# Binder design against a Rhodothermales sporulation protein

The target is a sporulation protein from a Rhodothermales bacterium: MGFLDKLKAAAAVITGSSADVTLSPGPLVRGVPMPIDVKAVIGPKDVMCAGVYLKVAGLEEVEVPATAIRAGQVGGPVHAQSNTFEMTRPVAEAQVLQAGRAYEWTVEITLPLEVPPLYEGPMARHRIRAMAGIDCTGNDPDSGWVDLRPA

The starting minibinder is: QEEEEEEEEAARKAREKWRKELKKKLMEKLREKRKENGSLDDEDIVEIAQEVLKEIEEHRKAAQ

In silico complex, binder last:
């Protein structure tokens, strides 16, 4: 592939996704390797990929009903959230992803035991989510965040 | 009219700051409780929310 072709491919990112990215994670057990399959189906143009990456993050969300906190104090329910951790793993190196092709990669991740456990209750929950993306010019195509499920 | 707009903007900013502080303190204390107990139950969440609201309201009254 010539230099001008690479420049044209990089410049061709437009509205809409240049690839369809999906995740298929295995079951989550903290401290135990978990396989995650990443699939990318490339659209009608080559993608100049600087790397394929996987992000994993925890989100703790809390919603306290107004009735539980005495209505006069707040005037409604309280919703709050915070990230509990975030990590990034490389999935694939820089390469040209060819138009019309499907690519698959498998990576293993091991969440440290220090990561809070998954939990879900009436007022609070902790979710762990993963997202794969392709680093390229313009908007990165990505899978969106996918909840990881316990084993 | 200009004075009313300035007062309304100041009130809006104060409410935003108060809510941000509330949410921040709430999540900080809930995180501490979860680390202590290994989990969060509804009673802990309610107690902590009520405690944070009291602390913020007392700080607000003291600043008047």
């Amino acid at each position: 592939m010539g230099f001008l072709d690479k420049l044209k491919a990089a410049a061709a990112v437009i509205t809409g996704s240049s690839a369809d990215v999906t995740l298929s994670p295995g079951p989550l057990v903290r401290g135990v390797p978990m396989p995650i399959d990443v699939k990318a189906v490339i659209g009608p143009k080559d993608v100049m990929c600087a790397g394929v990456y996987l992000k994993v993050a925890g989100l703790e969300e809390v919603e306290v009903p107004a009735t539980a906190i005495r209505a006069g104090q707040v005037g409604g329910p309280v919703h709050a959230q915070s990230n509990t951790f975030e990590m990034t793993r490389p999935v694939a190196e820089a390469q040209v992803l060819q138009a019309g092709r499907a690519y698959e990669w498998t990576v293993e991740i091991t969440l440290p035991l220090e990561v809070p456990p998954l939990y879900e209750g009436p007022m609070a929950r902790h979710r762990i989510r993963a997202m794969a993306g392709i680093d390229c010019t313009g908007n990165d195509p990505d899978s969106g965040w996918v909840d990881l499920r316990p084993a | 009219q200009e004075e009313e707009e300035e007062e309304e903007e100041a009130a809006r900013k104060a409410r935003e700051k108060w809510r941000k502080e509330l949410k921040k303190k709430l999540m900080e204390k809930l995180r501490e409780k979860r680390k202590e107990n290994g989990s969060l139950d509804d009673e802990d969440i309610v107690e902590i929310a009520q405690e944070v609201l009291k602390e913020i309201e007392e700080h607000r009254k003291a600043a008047q």

All structures and outcomes here are computed predictions, and none has been tested experimentally.

## L22V/M27Q/A49M

If L22V/M27Q/A49M were made in the starting binder, would you predict stronger or weaker binding? Much weaker, in the prediction. In the starting design, our first parent, L22 and M27 of helix 1 rest against the target: L22 on V78, and M27 across E60, V62, A80, Q81 and S82. A49 in helix 2 meets target V64. The candidate cannot be placed reliably on the target. Shrinking one nonpolar side chain, making another polar and enlarging a third could each spoil the fit.

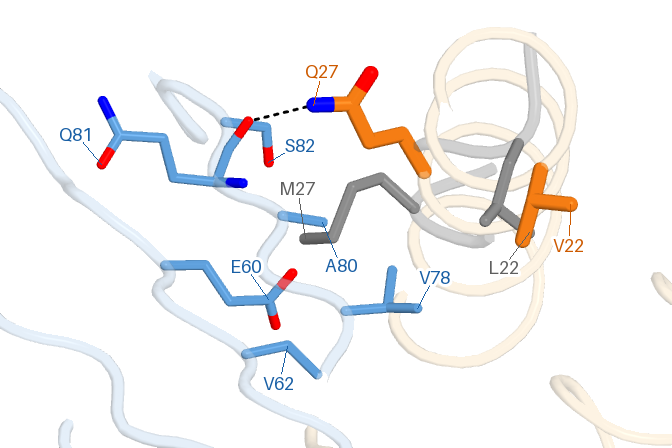
M27Q and L22V, old side chains in gray and new in orange, with target E60, V62, V78, A80, Q81 and S82 in blue. Here and below, any dashes link polar atoms that lie close in one sampled model; the text follows the consensus of the predictions, so the two can differ.

## L22F

Is L22F predicted to undermine what the parent already does well? No, it builds on it. Phenylalanine keeps the contact with target V78, which binder K23 now reaches too, although binder L53 loses target V74. The broader ring plausibly covers this nonpolar patch more fully than leucine. This candidate becomes the parent.

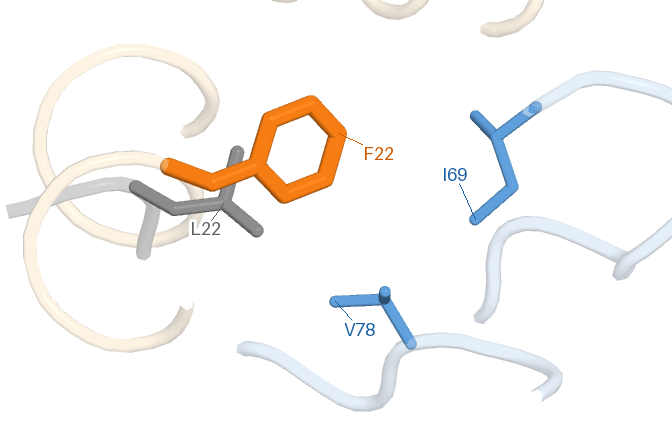
L22F with target I69 and V78.

## V46Y

Is V46Y expected to be affinity-enhancing or affinity-reducing? Expected to be neither. Tyrosine at this helix 2 position lies against target A68 and M123, as valine does. The binder's loop gains contacts with target Y119 and A124, while binder M27 loses target S82. There appears to be room for a ring but no clear reward, so the parent stays.

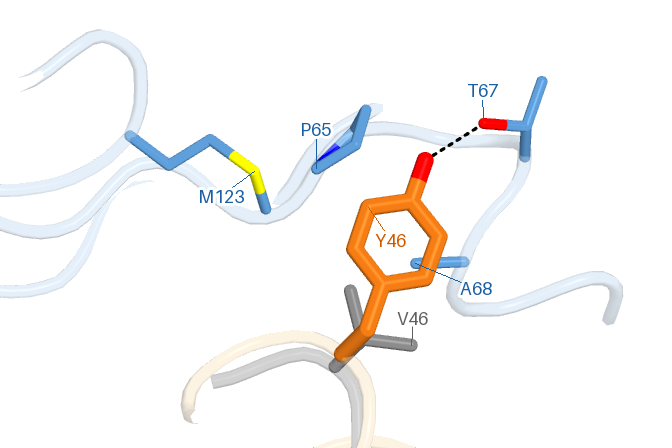
V46Y with target P65, T67, A68 and M123.

## L26W

Quick sanity check on L26W: predicted gain, loss, or wash? A large loss. L26 in helix 1 only grazes target V64 and A80, which might suggest space to fill. With tryptophan, however, no dependable binding arrangement emerges. The gap is probably too small for a rigid double ring.

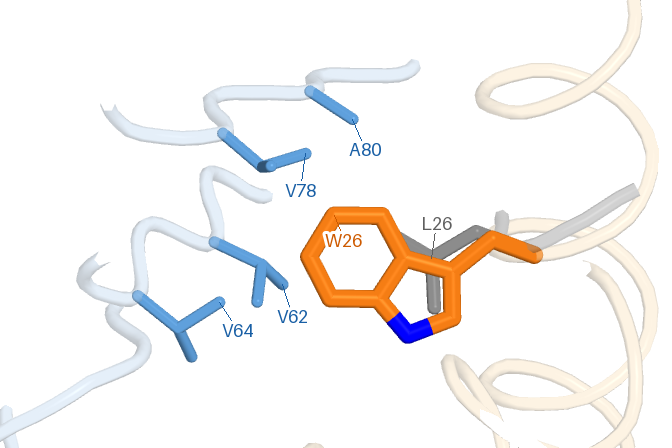
L26W with target V62, V64, V78 and A80.

## E57W

Would you expect E57W to make a stronger or weaker binder? Weaker, by prediction. E57 in helix 2 has no lasting contact with the target, and tryptophan merely brushes target Q73. The large ring finds little to cover, though the contacts do not explain the decline.

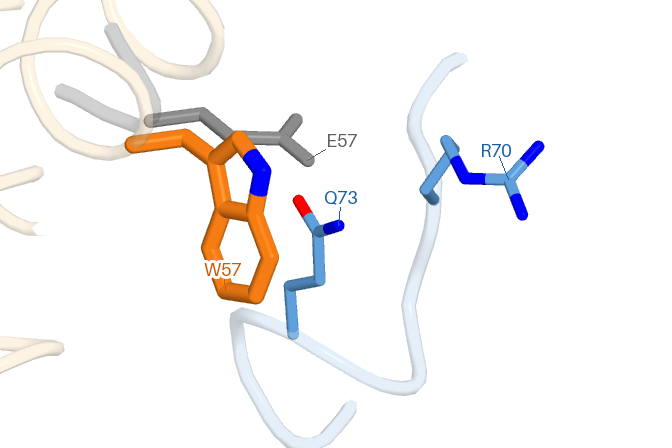
E57W with target R70 and Q73.

## R34E

Does R34E undermine the parent's predicted binding? Yes, it does. R34 in helix 1 forms a salt bridge with target E60 and leans on target P116. Glutamate instead puts a negative charge beside E60. Binder R31 takes over the bridge and touches target T84, and binder E57 hydrogen-bonds to target Q73, but these additions apparently cannot offset the repulsion and lost packing.

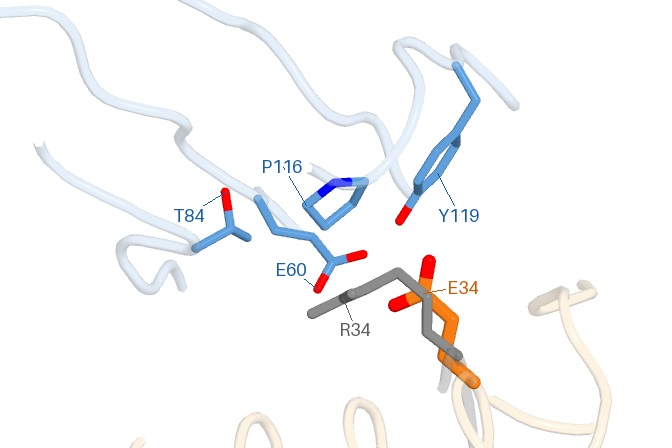
R34E with target E60, T84, P116 and Y119.

## D42F

Should D42F be expected to enhance or reduce affinity? It is expected to reduce it. D42, early in helix 2, sits against target P122 and M123, whereas phenylalanine keeps only M123. New contacts from binder W18 to target Q73 and binder I45 to target V62 do not make up the difference. Despite its nonpolar neighbors, this spot may suit a short polar group better than a ring.

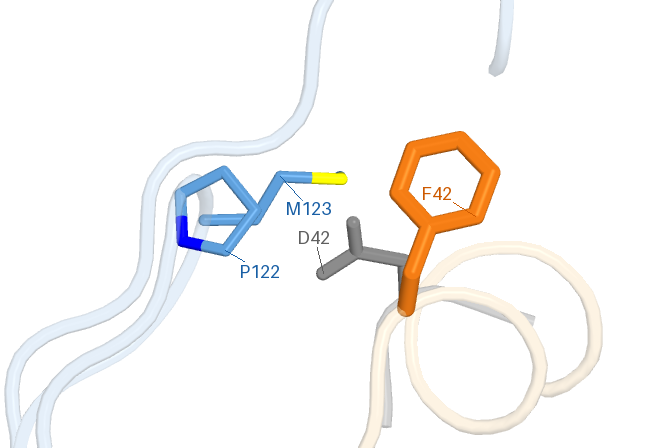
D42F with target P122 and M123.

## R19F/M27I/D42W

Is R19F/M27I/D42W a predicted gain, loss, or wash? A heavy loss. In the parent, R19 of helix 1 hydrogen-bonds to the backbone of target V74, M27 spans target V62 and A80 through S82, and D42 meets target P122 and M123. The candidate has no trustworthy placement. Phenylalanine cannot supply arginine's hydrogen bond, isoleucine lacks methionine's reach, and tryptophan is far bulkier than aspartate, but their effects cannot be separated.

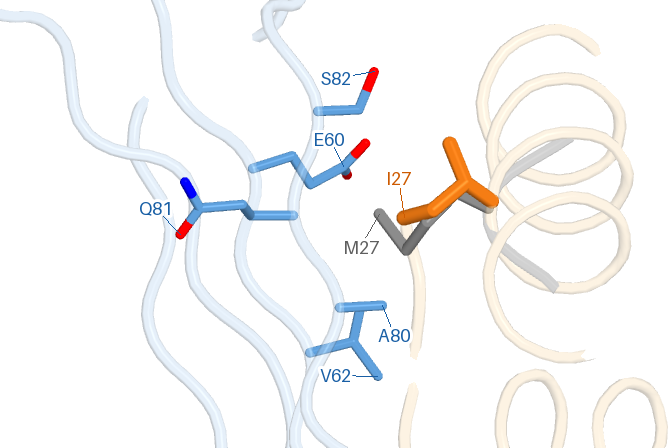
M27I with target E60, V62, A80, Q81 and S82.

## K23W/L30F/R34K

If K23W/L30F/R34K were made in helix 1, would predicted binding be stronger or weaker? Far weaker. Like lysine, W23 hydrogen-bonds to the backbone of target H79 and touches A80, but it trades target V78 for Q81. F30 adds target E60 and A124 to leucine's contact with V62. K34 keeps the bridge to target E60 and hydrogen-bonds to Y119, but loses P116.

Elsewhere, binder R31 also bridges to target E60, while binder R19 loses its bond to target V74. These contacts do not account for so large a drop, and they show that a busy interface need not be a better one.

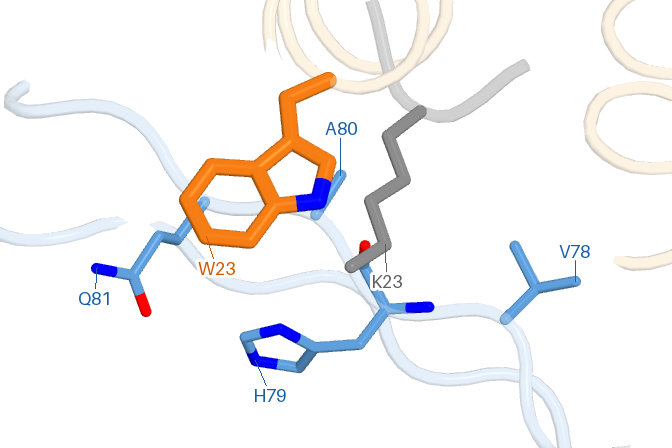
K23W with target V78, H79, A80 and Q81.

## E57R

Is E57R expected to undermine the parent's hold on the target? Yes, it undermines it. Glutamate makes no steady contact, and arginine only skims target R70. Bringing positive charges together may be unfavorable, but tryptophan also fares worse here, so repulsion is unlikely to be the whole explanation.

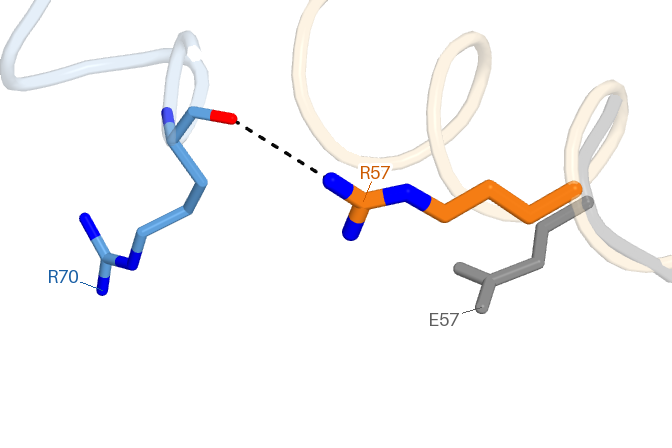
E57R with target R70.

## M27Y

Is M27Y likely to be affinity-enhancing or affinity-reducing? It is expected to be sharply reducing. Methionine lies across target V62, A80, Q81 and S82, and tyrosine retains only S82, although binder I45 gains target V62. This replacement isolates position 27, suggesting that a flexible, unbranched chain follows the target's strands in a way a stiff ring cannot.

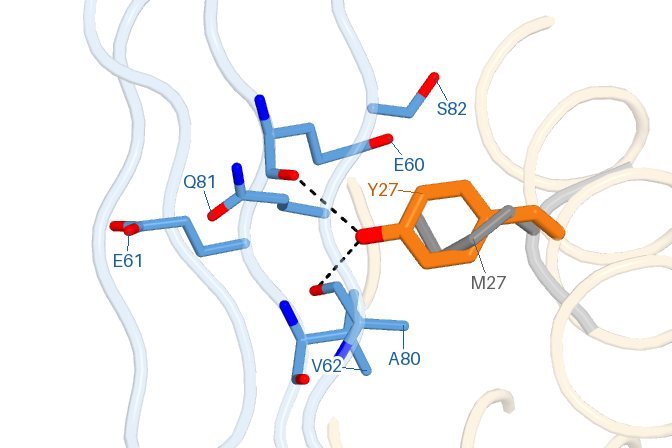
M27Y with target E60, E61, V62, A80, Q81 and S82.

## I45V

Quick check on I45V: does the prediction show a gain, loss, or wash? A gain. Valine, one carbon smaller, keeps this helix 2 position against target M123 and adds V62. Binder S39 and L40 reach target Y119, and binder W18 reaches target Q73. Binder R34 packs less against target E60 but keeps its salt bridge. Trimming the side chain may let the binder settle more snugly. This candidate is the new parent.

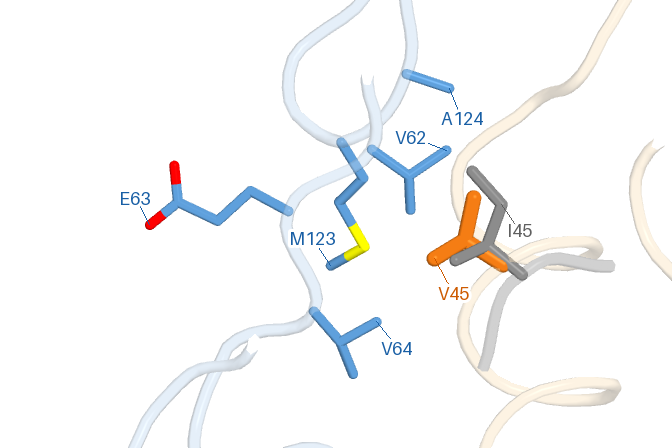
I45V with target V62, E63, V64, M123 and A124.

## R15K/M27P/L40G

Would you predict a stronger or weaker binder from R15K/M27P/L40G? A much weaker one. In the parent, R15 of helix 1 lightly touches target Q73, M27 covers the strand surface around target A80, and L40 in the loop meets target Y119 and A124. The candidate's position on the target is uncertain. Proline is a likely culprit because it disrupts helices, and glycine removes the loop's nonpolar side chain, but neither is tested alone.

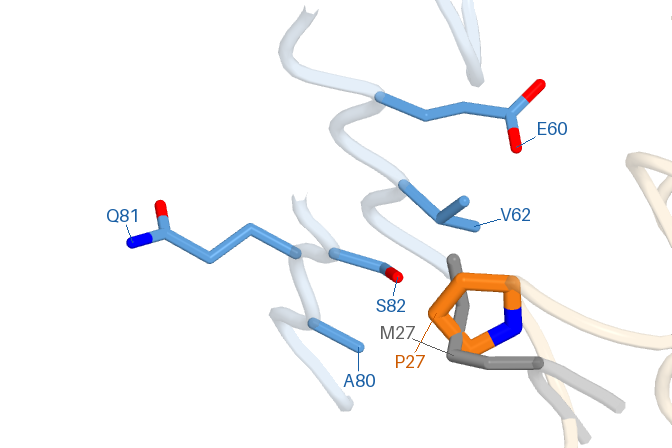
M27P with target E60, V62, A80, Q81 and S82.

## L40F

Does L40F undermine what the parent is predicted to do well? No, it keeps pace. Phenylalanine holds on to target A124 but exchanges Y119 for E60, and binder S39 also loses target Y119. The loop seems to accommodate the ring by trading contacts, and the parent keeps its leucine.

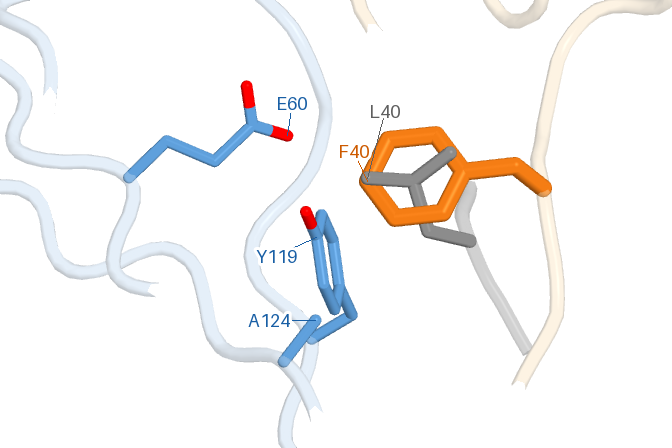
L40F with target E60, Y119 and A124.

## R34W/D42R/A49V

Is R34W/D42R/A49V expected to raise or lower affinity? It is expected to lower it greatly. The parent's R34 bridges to target E60, D42 hydrogen-bonds to the backbone of target M123, and A49 sits against target V64. No reliable complex emerges for the candidate. Losing the salt bridge, reversing a charge and crowding a small residue's site are all plausible contributors.

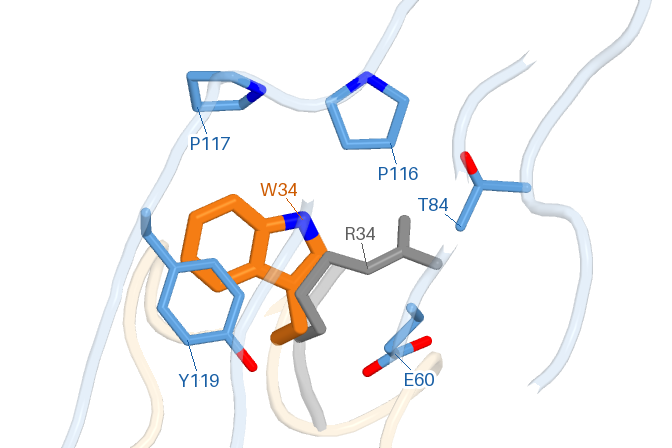
R34W with target E60, T84, P116, P117 and Y119.

## S39F

Gain, loss, or wash: what is predicted for S39F? A wash. Serine in the binder's loop already touches target Y119, and phenylalanine finds no additional partner. Aromatic rings can pack well together, but this pairing brings no clear advantage and is not carried forward.

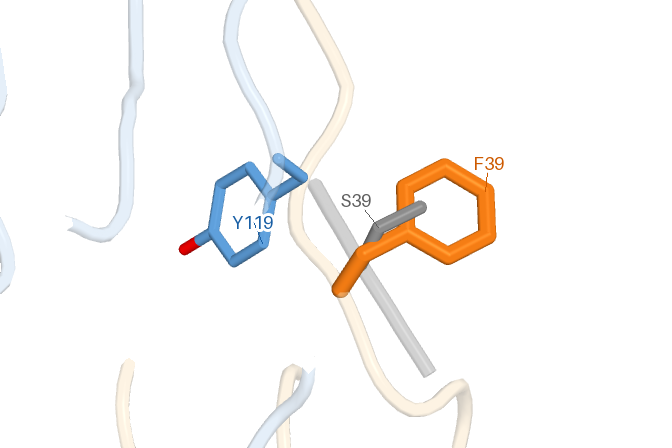
S39F with target Y119.

## L40V/V46Y/Q50E

If L40V/V46Y/Q50E were made, would you expect stronger or weaker binding? Stronger, according to the prediction. V40 preserves the loop's contacts with target Y119 and A124, and Y46 adds target P65 to A68 and M123. E50 in helix 2 gives up glutamine's hydrogen bond to the backbone of target A68, leaving no steady contact.

Binder R15, F22 and L26 gain target V74, I69 and V62 respectively, while binder M27 loses target V62 and S82, and binder A49 loses target V64. The benefit may come from this redistributed packing. V46Y alone is neutral in an earlier parent, so the credit belongs to the combination, which passes into the new parent.

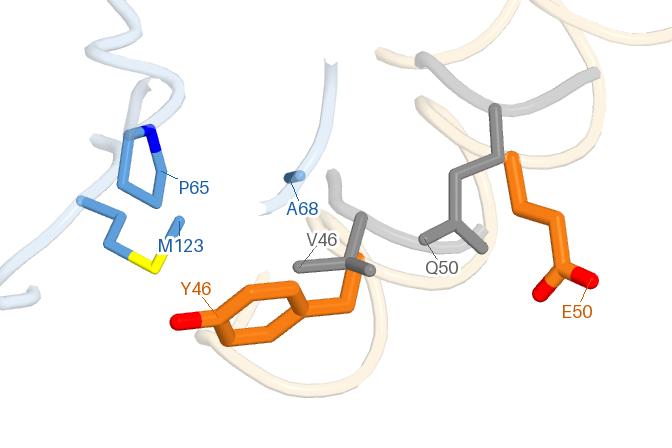
V46Y and Q50E with target P65, A68 and M123.

## R19Q/D42Q/Y46W

Is R19Q/D42Q/Y46W predicted to undermine the parent's strengths? Yes, it undermines them. R19 hydrogen-bonds to the backbone of target G75 and P77, whereas glutamine only rests against target V74. Q42 keeps aspartate's backbone bond to target M123 and adds one to A124. W46 has the same partners as tyrosine, binder M27 regains target S82, and binder W18 loses target Q73. The loss of arginine's bonds may outweigh the additions, though no candidate isolates it.

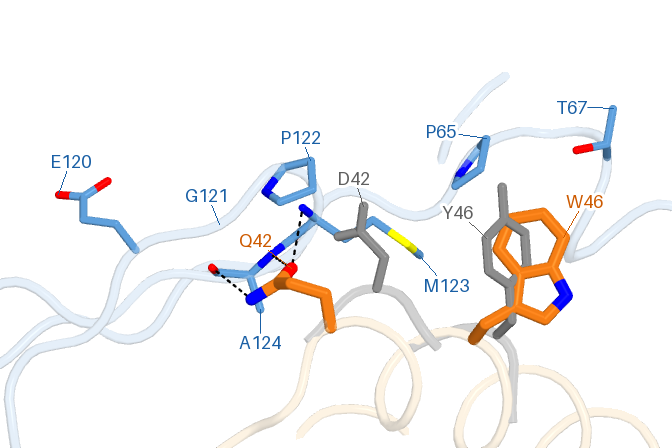
D42Q and Y46W with target P65, T67 and E120 through A124.

## L30V/L53M/E57I

Is L30V/L53M/E57I expected to be affinity-enhancing or affinity-reducing? Expected to be neither. V30 keeps leucine's contacts with target E60 and V62. M53 in helix 2 stays on target I69 and extends to R70, while I57, like glutamate, has no regular partner. Binder M27 regains target V62 and binder W18 loses target Q73. Packing seems broadly preserved, and the parent stays.

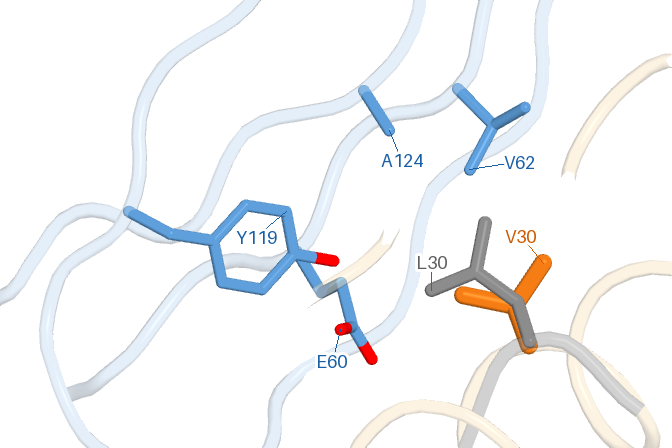
L30V with target E60, V62, Y119 and A124.

## The best design

The best design carries L22F/L40V/I45V/V46Y/Q50E. It is predicted to bind far better than the starting design, with a confidently modelled interface.

Its sequence is: QEEEEEEEEAARKAREKWRKEFKKKLMEKLREKRKENGSVDDEDVYEIAEEVLKEIEEHRKAAQ

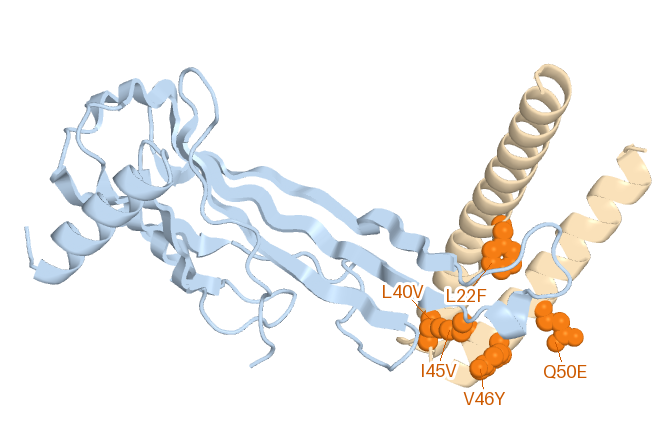
The whole final complex, with the target in pale blue, the binder in pale orange and side chains that differ from the start as orange spheres.

## What this target wants

The predictions favor nonpolar side chains of well-matched size. In helix 1, that means aromatic F22 against target I69 and V78, moderately sized L26 against target V62 and V64, and flexible M27 across target E60, A80 and Q81. In helix 2, they favor compact V45 against target V62 and M123. Binder Y46 covers target P65, A68 and M123, though its benefit appears only alongside L40V/Q50E.

Around that packing, the predictions favor positively charged R34 opposite target E60 and short, polar D42 beside the backbone of target M123. Binder R19 bonds to the target's loop at G75 and P77 and looks worth keeping, on less direct evidence. Binder positions 39 and 40 are more forgiving, each accepting phenylalanine without clear benefit.

The replacements to avoid, as predicted, are tryptophan at binder position 26, tyrosine at 27, a negative charge at 34, phenylalanine at 42, and tryptophan or arginine at 57. Every candidate that replaces M27 fares far worse, so methionine is the safest choice there.